User: The target is Nucleotide modification associated domain-containing protein, from Bacteria.

Target sequence: MAKMTALKILEEAAALKQQKSKDYQGSQFEEEDYFPFGDLSYMQMVHTKYLRMRSVLNQEHTNFESLEDSLIDMINYCAMWAAYIVNKEQSDE

Starting binder: SNPELRELKKERYRTLFKIAKLKEKGASKEEIRKAVDKLFEVLEKIFEALGGDEDAWEELFENPEDFLEVLKSDDPEVRKFARENLKAFRNQ

Computed backbone of the complex, before any changes:
């Protein structure tokens, strides 16, 4: 079996992001409604995942599945934050 | 939700309001950075108050209705902030 790679993790994160976007279809809130304060909203979510990972690592028996889940979520929040920055800079030009 | 969490959630929005006002008046980067540091101190206090319960934490911060609850705050400065930013909140 092939060793897990960072690229395969990025593919997993992308699949999760796509699935969550579908789960919000039909909601009264768009994805951007969850980030009303721009950079600070994205930074808050990244920070929250750091706090969760710190908490998981401080447990007597580390739940590595929970650690992986938090990392995947952080990857997606970082990607969303980066996209927001790129889109914001293009609009300012 | 319990009264401690409700007060911390209000403090979060007050701090966000302060950051926005500082940016509008052209405050120094150092002054804005200190307000941002305060925001993350409050967020860490909320996380600690939840005992590190990730599900409760995410419910508080992945629910846009939390911002709408600020419209019902008993702090008139917070209510004003929420009303003035409601359109931006809905369009972001």
């Amino acid at each position: 079996m092939a060793k897990m790679t960072a690229l395969k993790i990025l593919e997993e994160a992308a699949a999760l992001k796509q699935q969550k976007s579908k789960d919000y279809q039909g909601s009264q809130f768009e994805e951007e409604d969850y980030f009303p304060f721009g950079d600070l909203s994205y930074m808050q979510m990244v920070h929250t995942k750091y706090l969760r990972m710190r908490s998981v690592l401080n447990q007597e028996h580390t739940n590595f599945e929970s650690l992986e889940d938090s990392l995947i979520d952080m990857i997606n929040y970082c990607a969303m934050w980066a996209a927001y920055i790129v889109n914001k800079e293009q609009s300012d030009e | 939700s319990n009264p401690e969490l409700r007060e911390l959630k209000k403090e979060r929005y007050r701090t966000l309001f302060k950051i926005a006002k500082l940016k509008e008046k052209g405050a120094s980067k150092e002054e804005i950075r200190k307000a941002v540091d305060k925001l993350f101190e409050v967020l860490e206090k909320i996380f600690e108050a939840l005992g590190g319960d990730e599900d409760a934490w995410e419910e508080l911060f992945e629910n846009p209705e939390d911002f709408l609850e600020v419209l019902k705050s008993d702090d008139p400065e917070v209510r004003k902030f929420a009303r003035e930013n409601l359109k931006a909140f809905r369009n972001q």

Reply: Every structure and binding outcome here is computed, and none is measured.

User: The first step mutates the binder's tyrosine 13 to phenylalanine. Is this variant predicted to bind more strongly or more weakly than the starting design?

Reply: Much more weakly, by prediction. Tyr13, in binder helix 1, rests against the target's Phe37, and the variant cannot be placed reliably on the target. Only a hydroxyl is removed, and the contacts don't explain so large an effect.

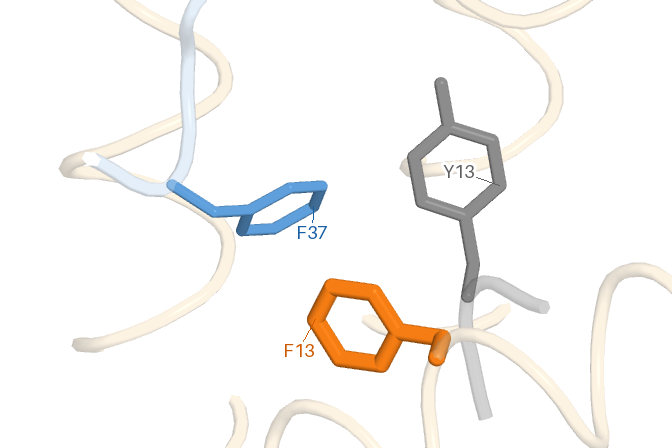
Tyrosine 13 to phenylalanine beside target Phe37, with the old side chain gray, the new one orange and target residues blue. These views use one predicted model apiece and draw its polar contacts as dashes; the discussion ignores those that don't recur across predictions.

User: Does changing the binder's phenylalanine 40 to tyrosine, glutamate 44 to arginine, asparagine 63 to histidine and proline 64 to aspartate weaken the interaction?

Reply: Yes, the predicted interaction weakens greatly, and no dependable pose emerges. Originally, binder Phe40 lies against target Met43, Gln44 and His47, binder Glu44 forms a salt bridge with target Arg54, and binder Pro64 touches target Phe29 and Tyr34. An arginine could repel Arg54, but no single mutation can be blamed.

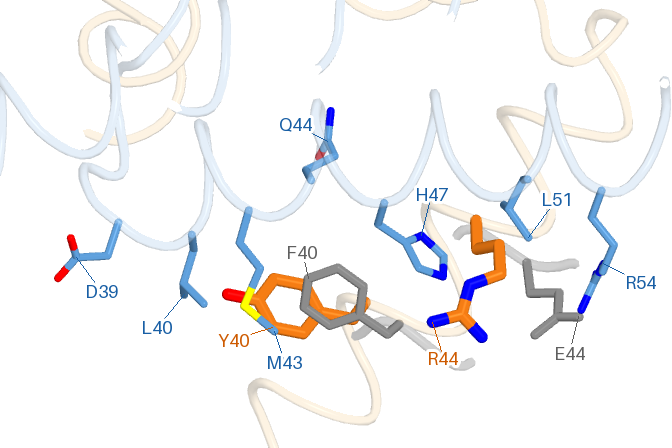
Phenylalanine 40 to tyrosine and glutamate 44 to arginine, laid onto the earlier pose near target Met43, Gln44, His47 and Arg54.

User: Is the binder's phenylalanine 81 to glutamate a neutral change for binding?

Reply: No, it is predicted to be detrimental. Phe81, in binder helix 5, sits against target Phe37. Glutamate makes no lasting contact, although binder Phe89 now reaches that ring. A charge is probably a poor substitute beside this hydrophobic patch.

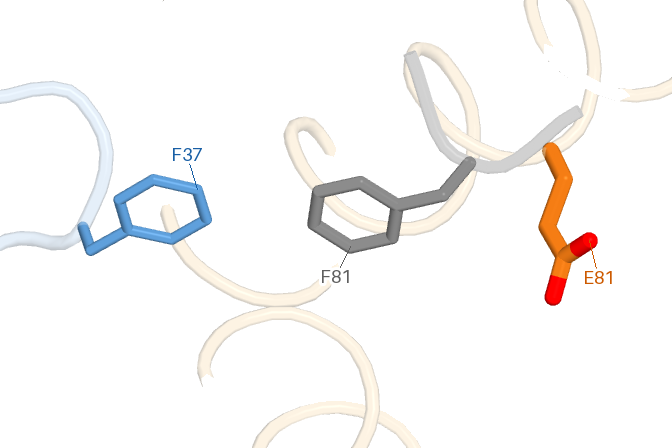
Phenylalanine 81 to glutamate near target Phe37.

User: Briefly, what do the binder's arginine 12 to threonine, isoleucine 19 to tyrosine, valine 36 to tyrosine and glutamate 54 to tryptophan do to binding?

Reply: They severely impair predicted binding, leaving the pose uncertain. In the starting design, binder Arg12 hydrogen-bonds to target Gln44, binder Ile19 and Val36 touch target Leu40, and binder Glu54 pairs with target Lys49 and Arg52. Crowding and lost polar bonds are both plausible causes, and this step cannot separate them.

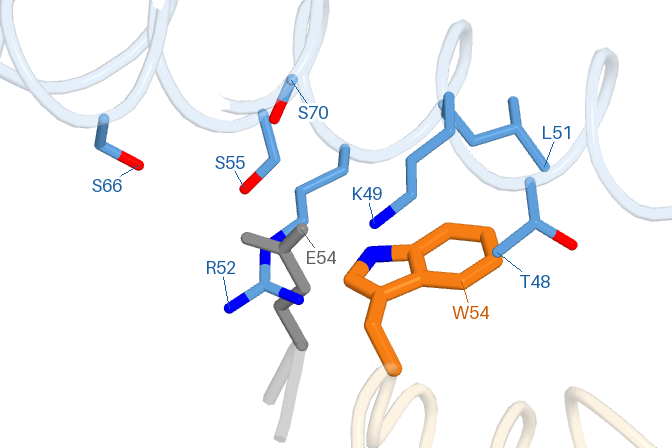
Glutamate 54 to tryptophan near target Lys49, Arg52 and Ser55.

User: How does the binder's phenylalanine 47 to arginine affect the thermodynamic favourability of binding?

Reply: Predicted favourability goes down. Phe47, in binder helix 2, covers target Leu51, Arg52 and Ser55. Arginine keeps only Leu51 and brings its positive charge near target Arg54, whose salt bridge with binder Glu44 disappears. New bridges from binder Asp55 and Glu58 to target Arg52 apparently don't compensate.

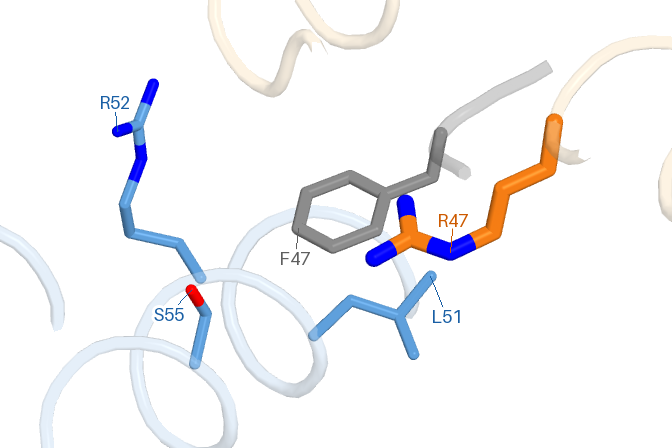
Phenylalanine 47 to arginine beside target Leu51, Arg52 and Ser55.

User: With the binder's tryptophan 57 to valine, is the variant stronger or weaker than the starting design?

Reply: Stronger in the predictions, so it becomes the current lead. Trp57, in binder helix 3, both touches and hydrogen-bonds to target Thr48. Valine keeps only the nonpolar contact, and binder Phe81 leaves target Phe37. These losses don't explain the gain, though a smaller side chain may let the helix settle more easily.

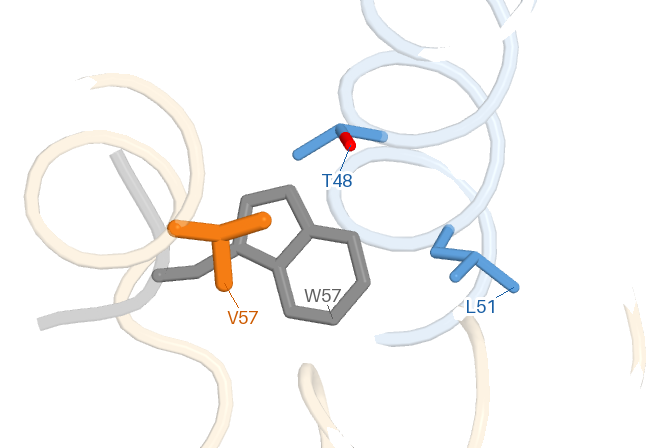
Tryptophan 57 to valine near target Thr48 and Leu51.

User: Does changing the binder's phenylalanine 47 to tyrosine, alanine 49 to valine, glutamate 54 to aspartate and glutamate 62 to histidine weaken the interaction?

Reply: No, the modelled interaction tightens, and all four join Val57 in the current lead. In a binder loop, His62 nestles against target Tyr34, Phe35 and Met45, where glutamate only grazed the surface. Binder Tyr47 keeps target Leu51 and trades Arg52 for Thr48. Binder Asp54 still bridges to target Lys49 but no longer to Arg52, while binder position 49 has no regular contact either way. The histidine's fit may help, but the credit belongs to the group.

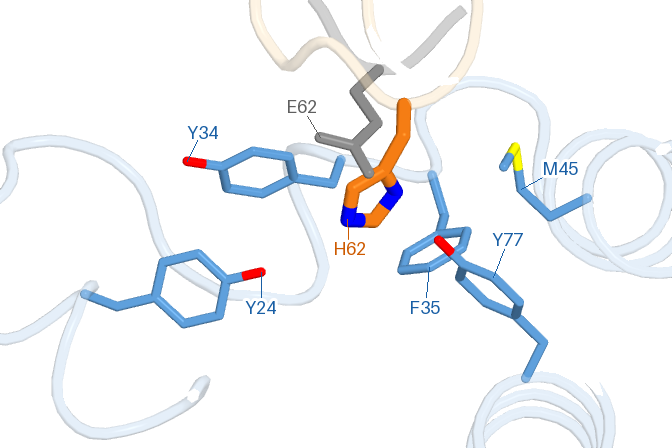
Glutamate 62 to histidine among target Tyr34, Phe35, Met45 and Tyr77.

User: Taken together, are the binder's arginine 12 to histidine, leucine 16 to phenylalanine, glutamate 58 to lysine and phenylalanine 61 to tryptophan neutral?

Reply: No, they are predicted to be highly detrimental. Binder His12 keeps the hydrogen bond to target Gln44, and binder Phe16 reaches beyond target Phe37 to Leu40 and Gln44. However, binder Lys58 loses glutamate's bonds to target Lys49 and Tyr77, and binder position 61 moves from target Gln44 to Tyr34, Pro36 and Phe37. The pose shifts, and binder His62 loses target Phe35 and Met45. Added bulk, the charge reversal or both could be responsible.

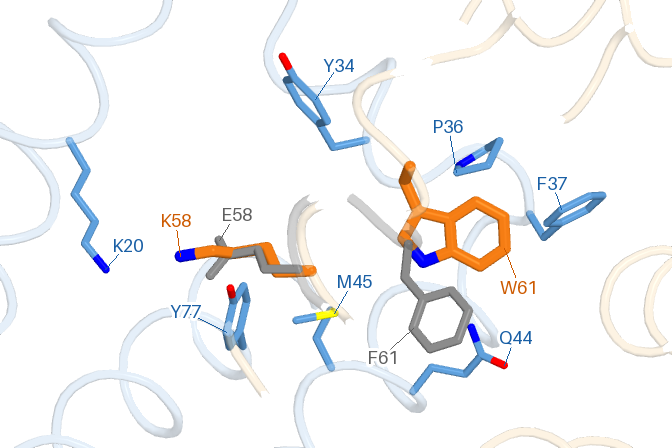
Phenylalanine 61 to tryptophan and glutamate 58 to lysine near target Tyr34, Phe37, Met45 and Tyr77, with the old binder laid onto the new pose.

User: In brief, the binder's phenylalanine 89 to leucine and binding?

Reply: No appreciable predicted effect, so the current lead stays. Phe89, in binder helix 6, touches target Pro36, whereas leucine has no consistent partner. That contact seems dispensable.

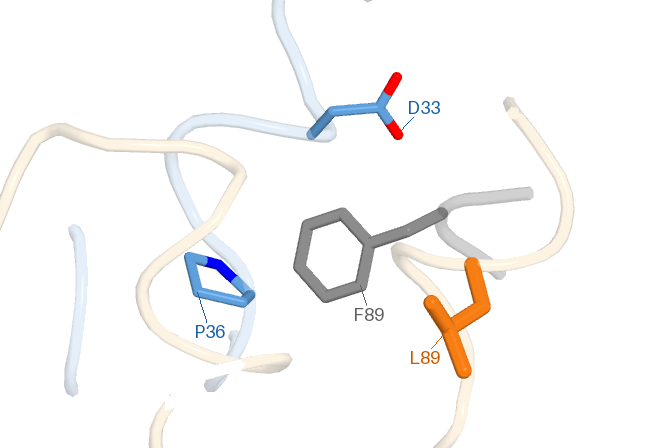
Phenylalanine 89 to leucine near target Asp33 and Pro36.

User: How is the favourability of binding affected by the binder's arginine 12 to aspartate?

Reply: It is predicted to fall. From binder helix 1, Arg12 hydrogen-bonds to target Gln44, which the shorter aspartate hardly reaches. Despite some new contacts elsewhere, binder Phe40 also loses target Gln44, and binder Leu39 loses target Leu40. The arginine's bond may help hold this region in place.

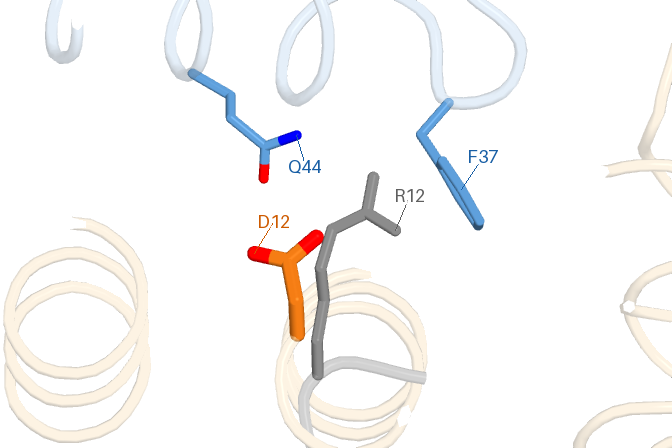
Arginine 12 to aspartate near target Phe37 and Gln44.

User: Is the variant with the binder's phenylalanine 81 to tryptophan stronger or weaker than the current lead?

Reply: Neither, it is predicted to be about on par and is not kept. Both rings lie against target Phe37. Considering the glutamate result, this position seems to prefer an aromatic side chain to an acidic one, with no reward for extra size.

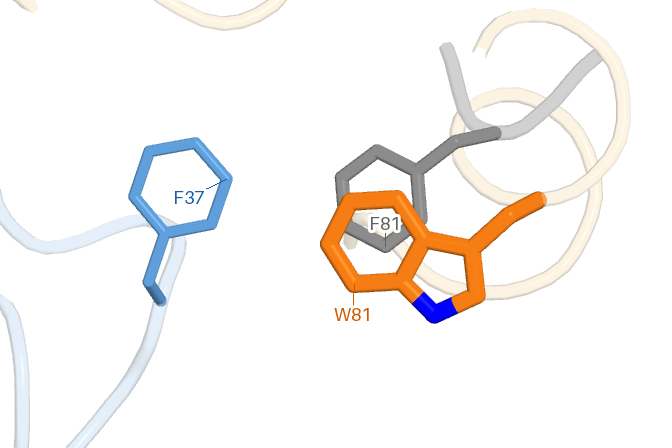
Phenylalanine 81 to tryptophan beside target Phe37.

User: Does changing the binder's leucine 39 to alanine, phenylalanine 61 to leucine, asparagine 63 to phenylalanine and phenylalanine 67 to isoleucine weaken the interaction?

Reply: No, the predicted strength is essentially unaffected, and the current lead stands. The pose does shift. Binder Ala39 gives up target Leu40, and binder Leu61 meets target Met45 and Tyr77 instead of Gln44. Binder Phe63 gains target Pro36 and Phe37, while binder Ile67 keeps only Pro36 of that pair. Both salt bridges to target Lys49 vanish, so new hydrophobic contacts may be offsetting the losses.

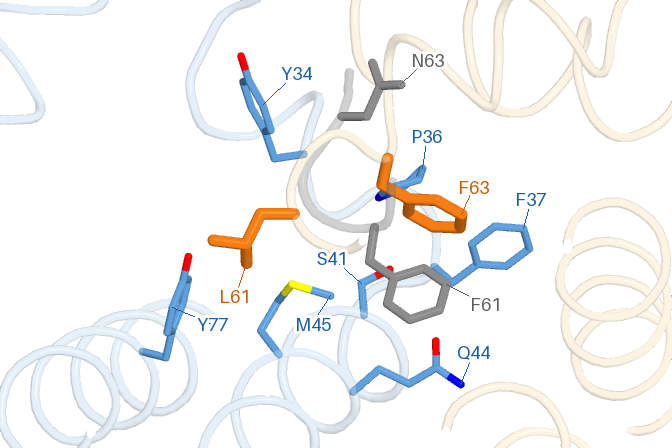
Phenylalanine 61 to leucine and asparagine 63 to phenylalanine near target Pro36, Phe37, Met45 and Tyr77.

User: Is the binder's glutamate 44 to methionine neutral for binding?

Reply: No, the predictions make it detrimental. Methionine preserves this helix 2 position's contact with target Leu51 but cannot form the salt bridge to target Arg54. Binder His62 also loses target Met45. The negative charge probably matters here.

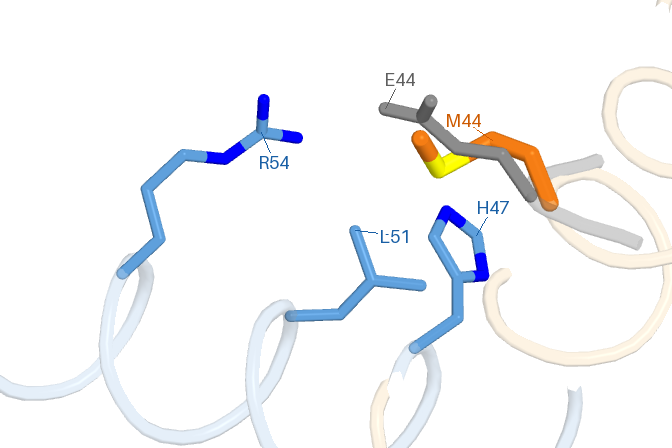
Glutamate 44 to methionine near target His47, Leu51 and Arg54.

User: Briefly, the binder's glutamate 58 to asparagine and binding?

Reply: No real effect is predicted, and glutamate stays. Glu58, in binder helix 3, touches target Met45, bridges to Lys49 and hydrogen-bonds to Tyr77, but also sits near the target's negative Asp73. Asparagine makes just a hydrogen bond to Lys49. Relief from repulsion may balance the lost attractions.

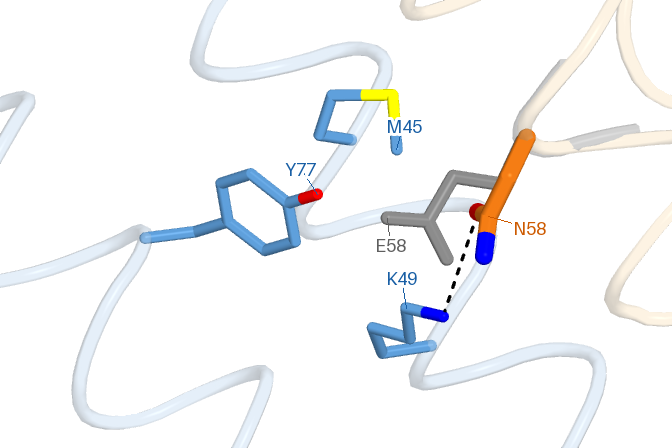
Glutamate 58 to asparagine near target Met45, Lys49 and Tyr77.

User: What happens to the thermodynamic favourability of binding with the binder's leucine 43 to asparagine?

Reply: It rises sharply in the predictions, making this the current lead. Both side chains, in binder helix 2, lie against target Gln44. The gains appear elsewhere: binder Tyr47, a helical turn away, hydrogen-bonds to target Ser55 and the Leu51 backbone, and binder Glu58 settles against target Tyr77. Binder Phe81 leaves target Phe37. A small polar residue may suit the glutamine better and let the helix seat more closely.

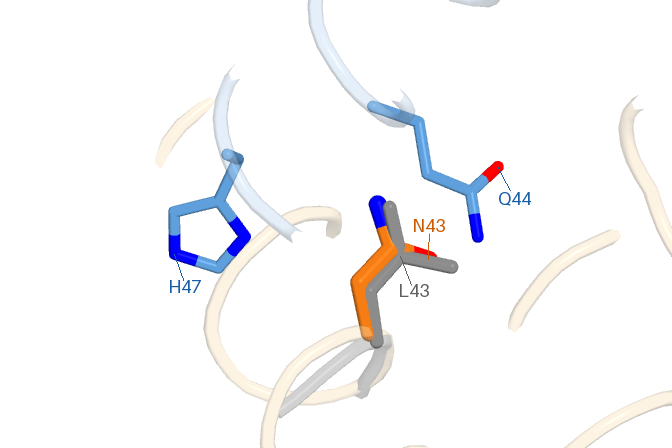
Leucine 43 to asparagine near target Gln44 and His47.

User: Does the binder's tyrosine 47 to phenylalanine give a stronger or weaker binder than the current lead?

Reply: A weaker one, as modelled, so tyrosine stays. Binder Tyr47 hydrogen-bonds to target Ser55 and the backbone of Leu51 and Arg52. Phenylalanine still touches Leu51 and Arg52 but makes none of these bonds, which suggests that the hydroxyl contributes in this design.

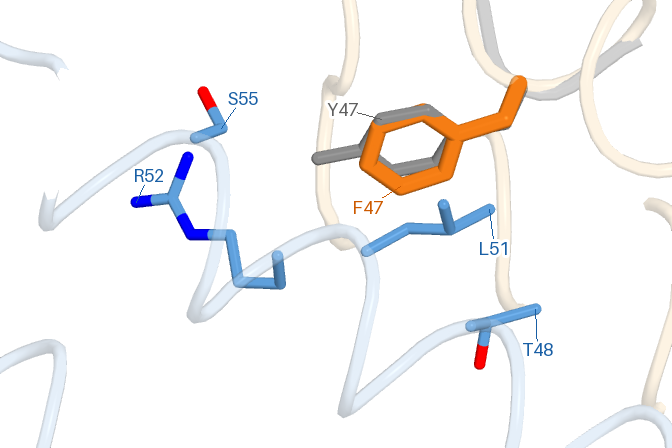
Tyrosine 47 to phenylalanine beside target Leu51, Arg52 and Ser55.

User: Which design is best overall?

Reply: The one carrying binder Asn43, Tyr47, Val49, Asp54, Val57 and His62. It is predicted to bind far better than the start, with a confidently modelled interface.

Final binder: SNPELRELKKERYRTLFKIAKLKEKGASKEEIRKAVDKLFEVNEKIYEVLGGDDDAVEELFHNPEDFLEVLKSDDPEVRKFARENLKAFRNQ

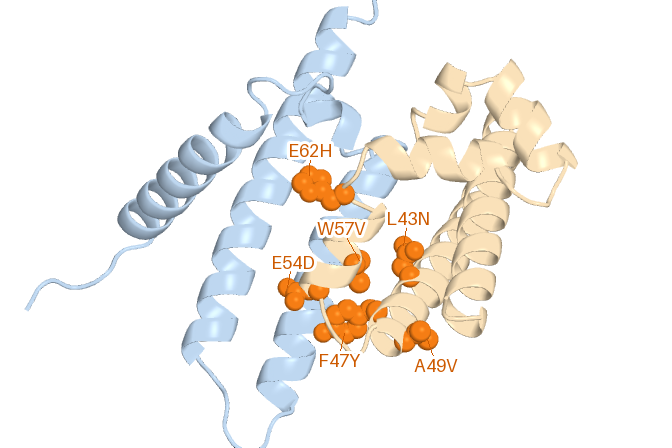
The final complex, with the target pale blue, the binder pale orange and the side chains that differ from the start as orange spheres.

User: What does this target want from a binder?

Reply: The predictions favor nonpolar cover for the target's Phe37 and Leu40, supplied by binder residues including Leu16, Ile19, Val36, Leu39 and Phe67. Around target Gln44, alongside binder Phe40 and Phe61, they favor a long hydrogen-bond donor at binder position 12 and asparagine over leucine at 43.

Further along that target helix, they favor binder Glu44 opposite Arg54, binder Tyr47 bonding to Ser55 and the nearby backbone, and a compact binder Val57 against Thr48. Binder Asp54 by target Lys49 and binder His62 by target Tyr34, Phe35 and Met45 fit too, though their benefit is seen only within a group. Binder positions 58 and 89 tolerate some change.

The predictions argue against acids at binder positions 12 and 81, arginine at 47, removing the charge at 44, and losing the tyrosine hydroxyl at 47 or, for unclear reasons, at 13. They also caution against enlarging several interface side chains at once.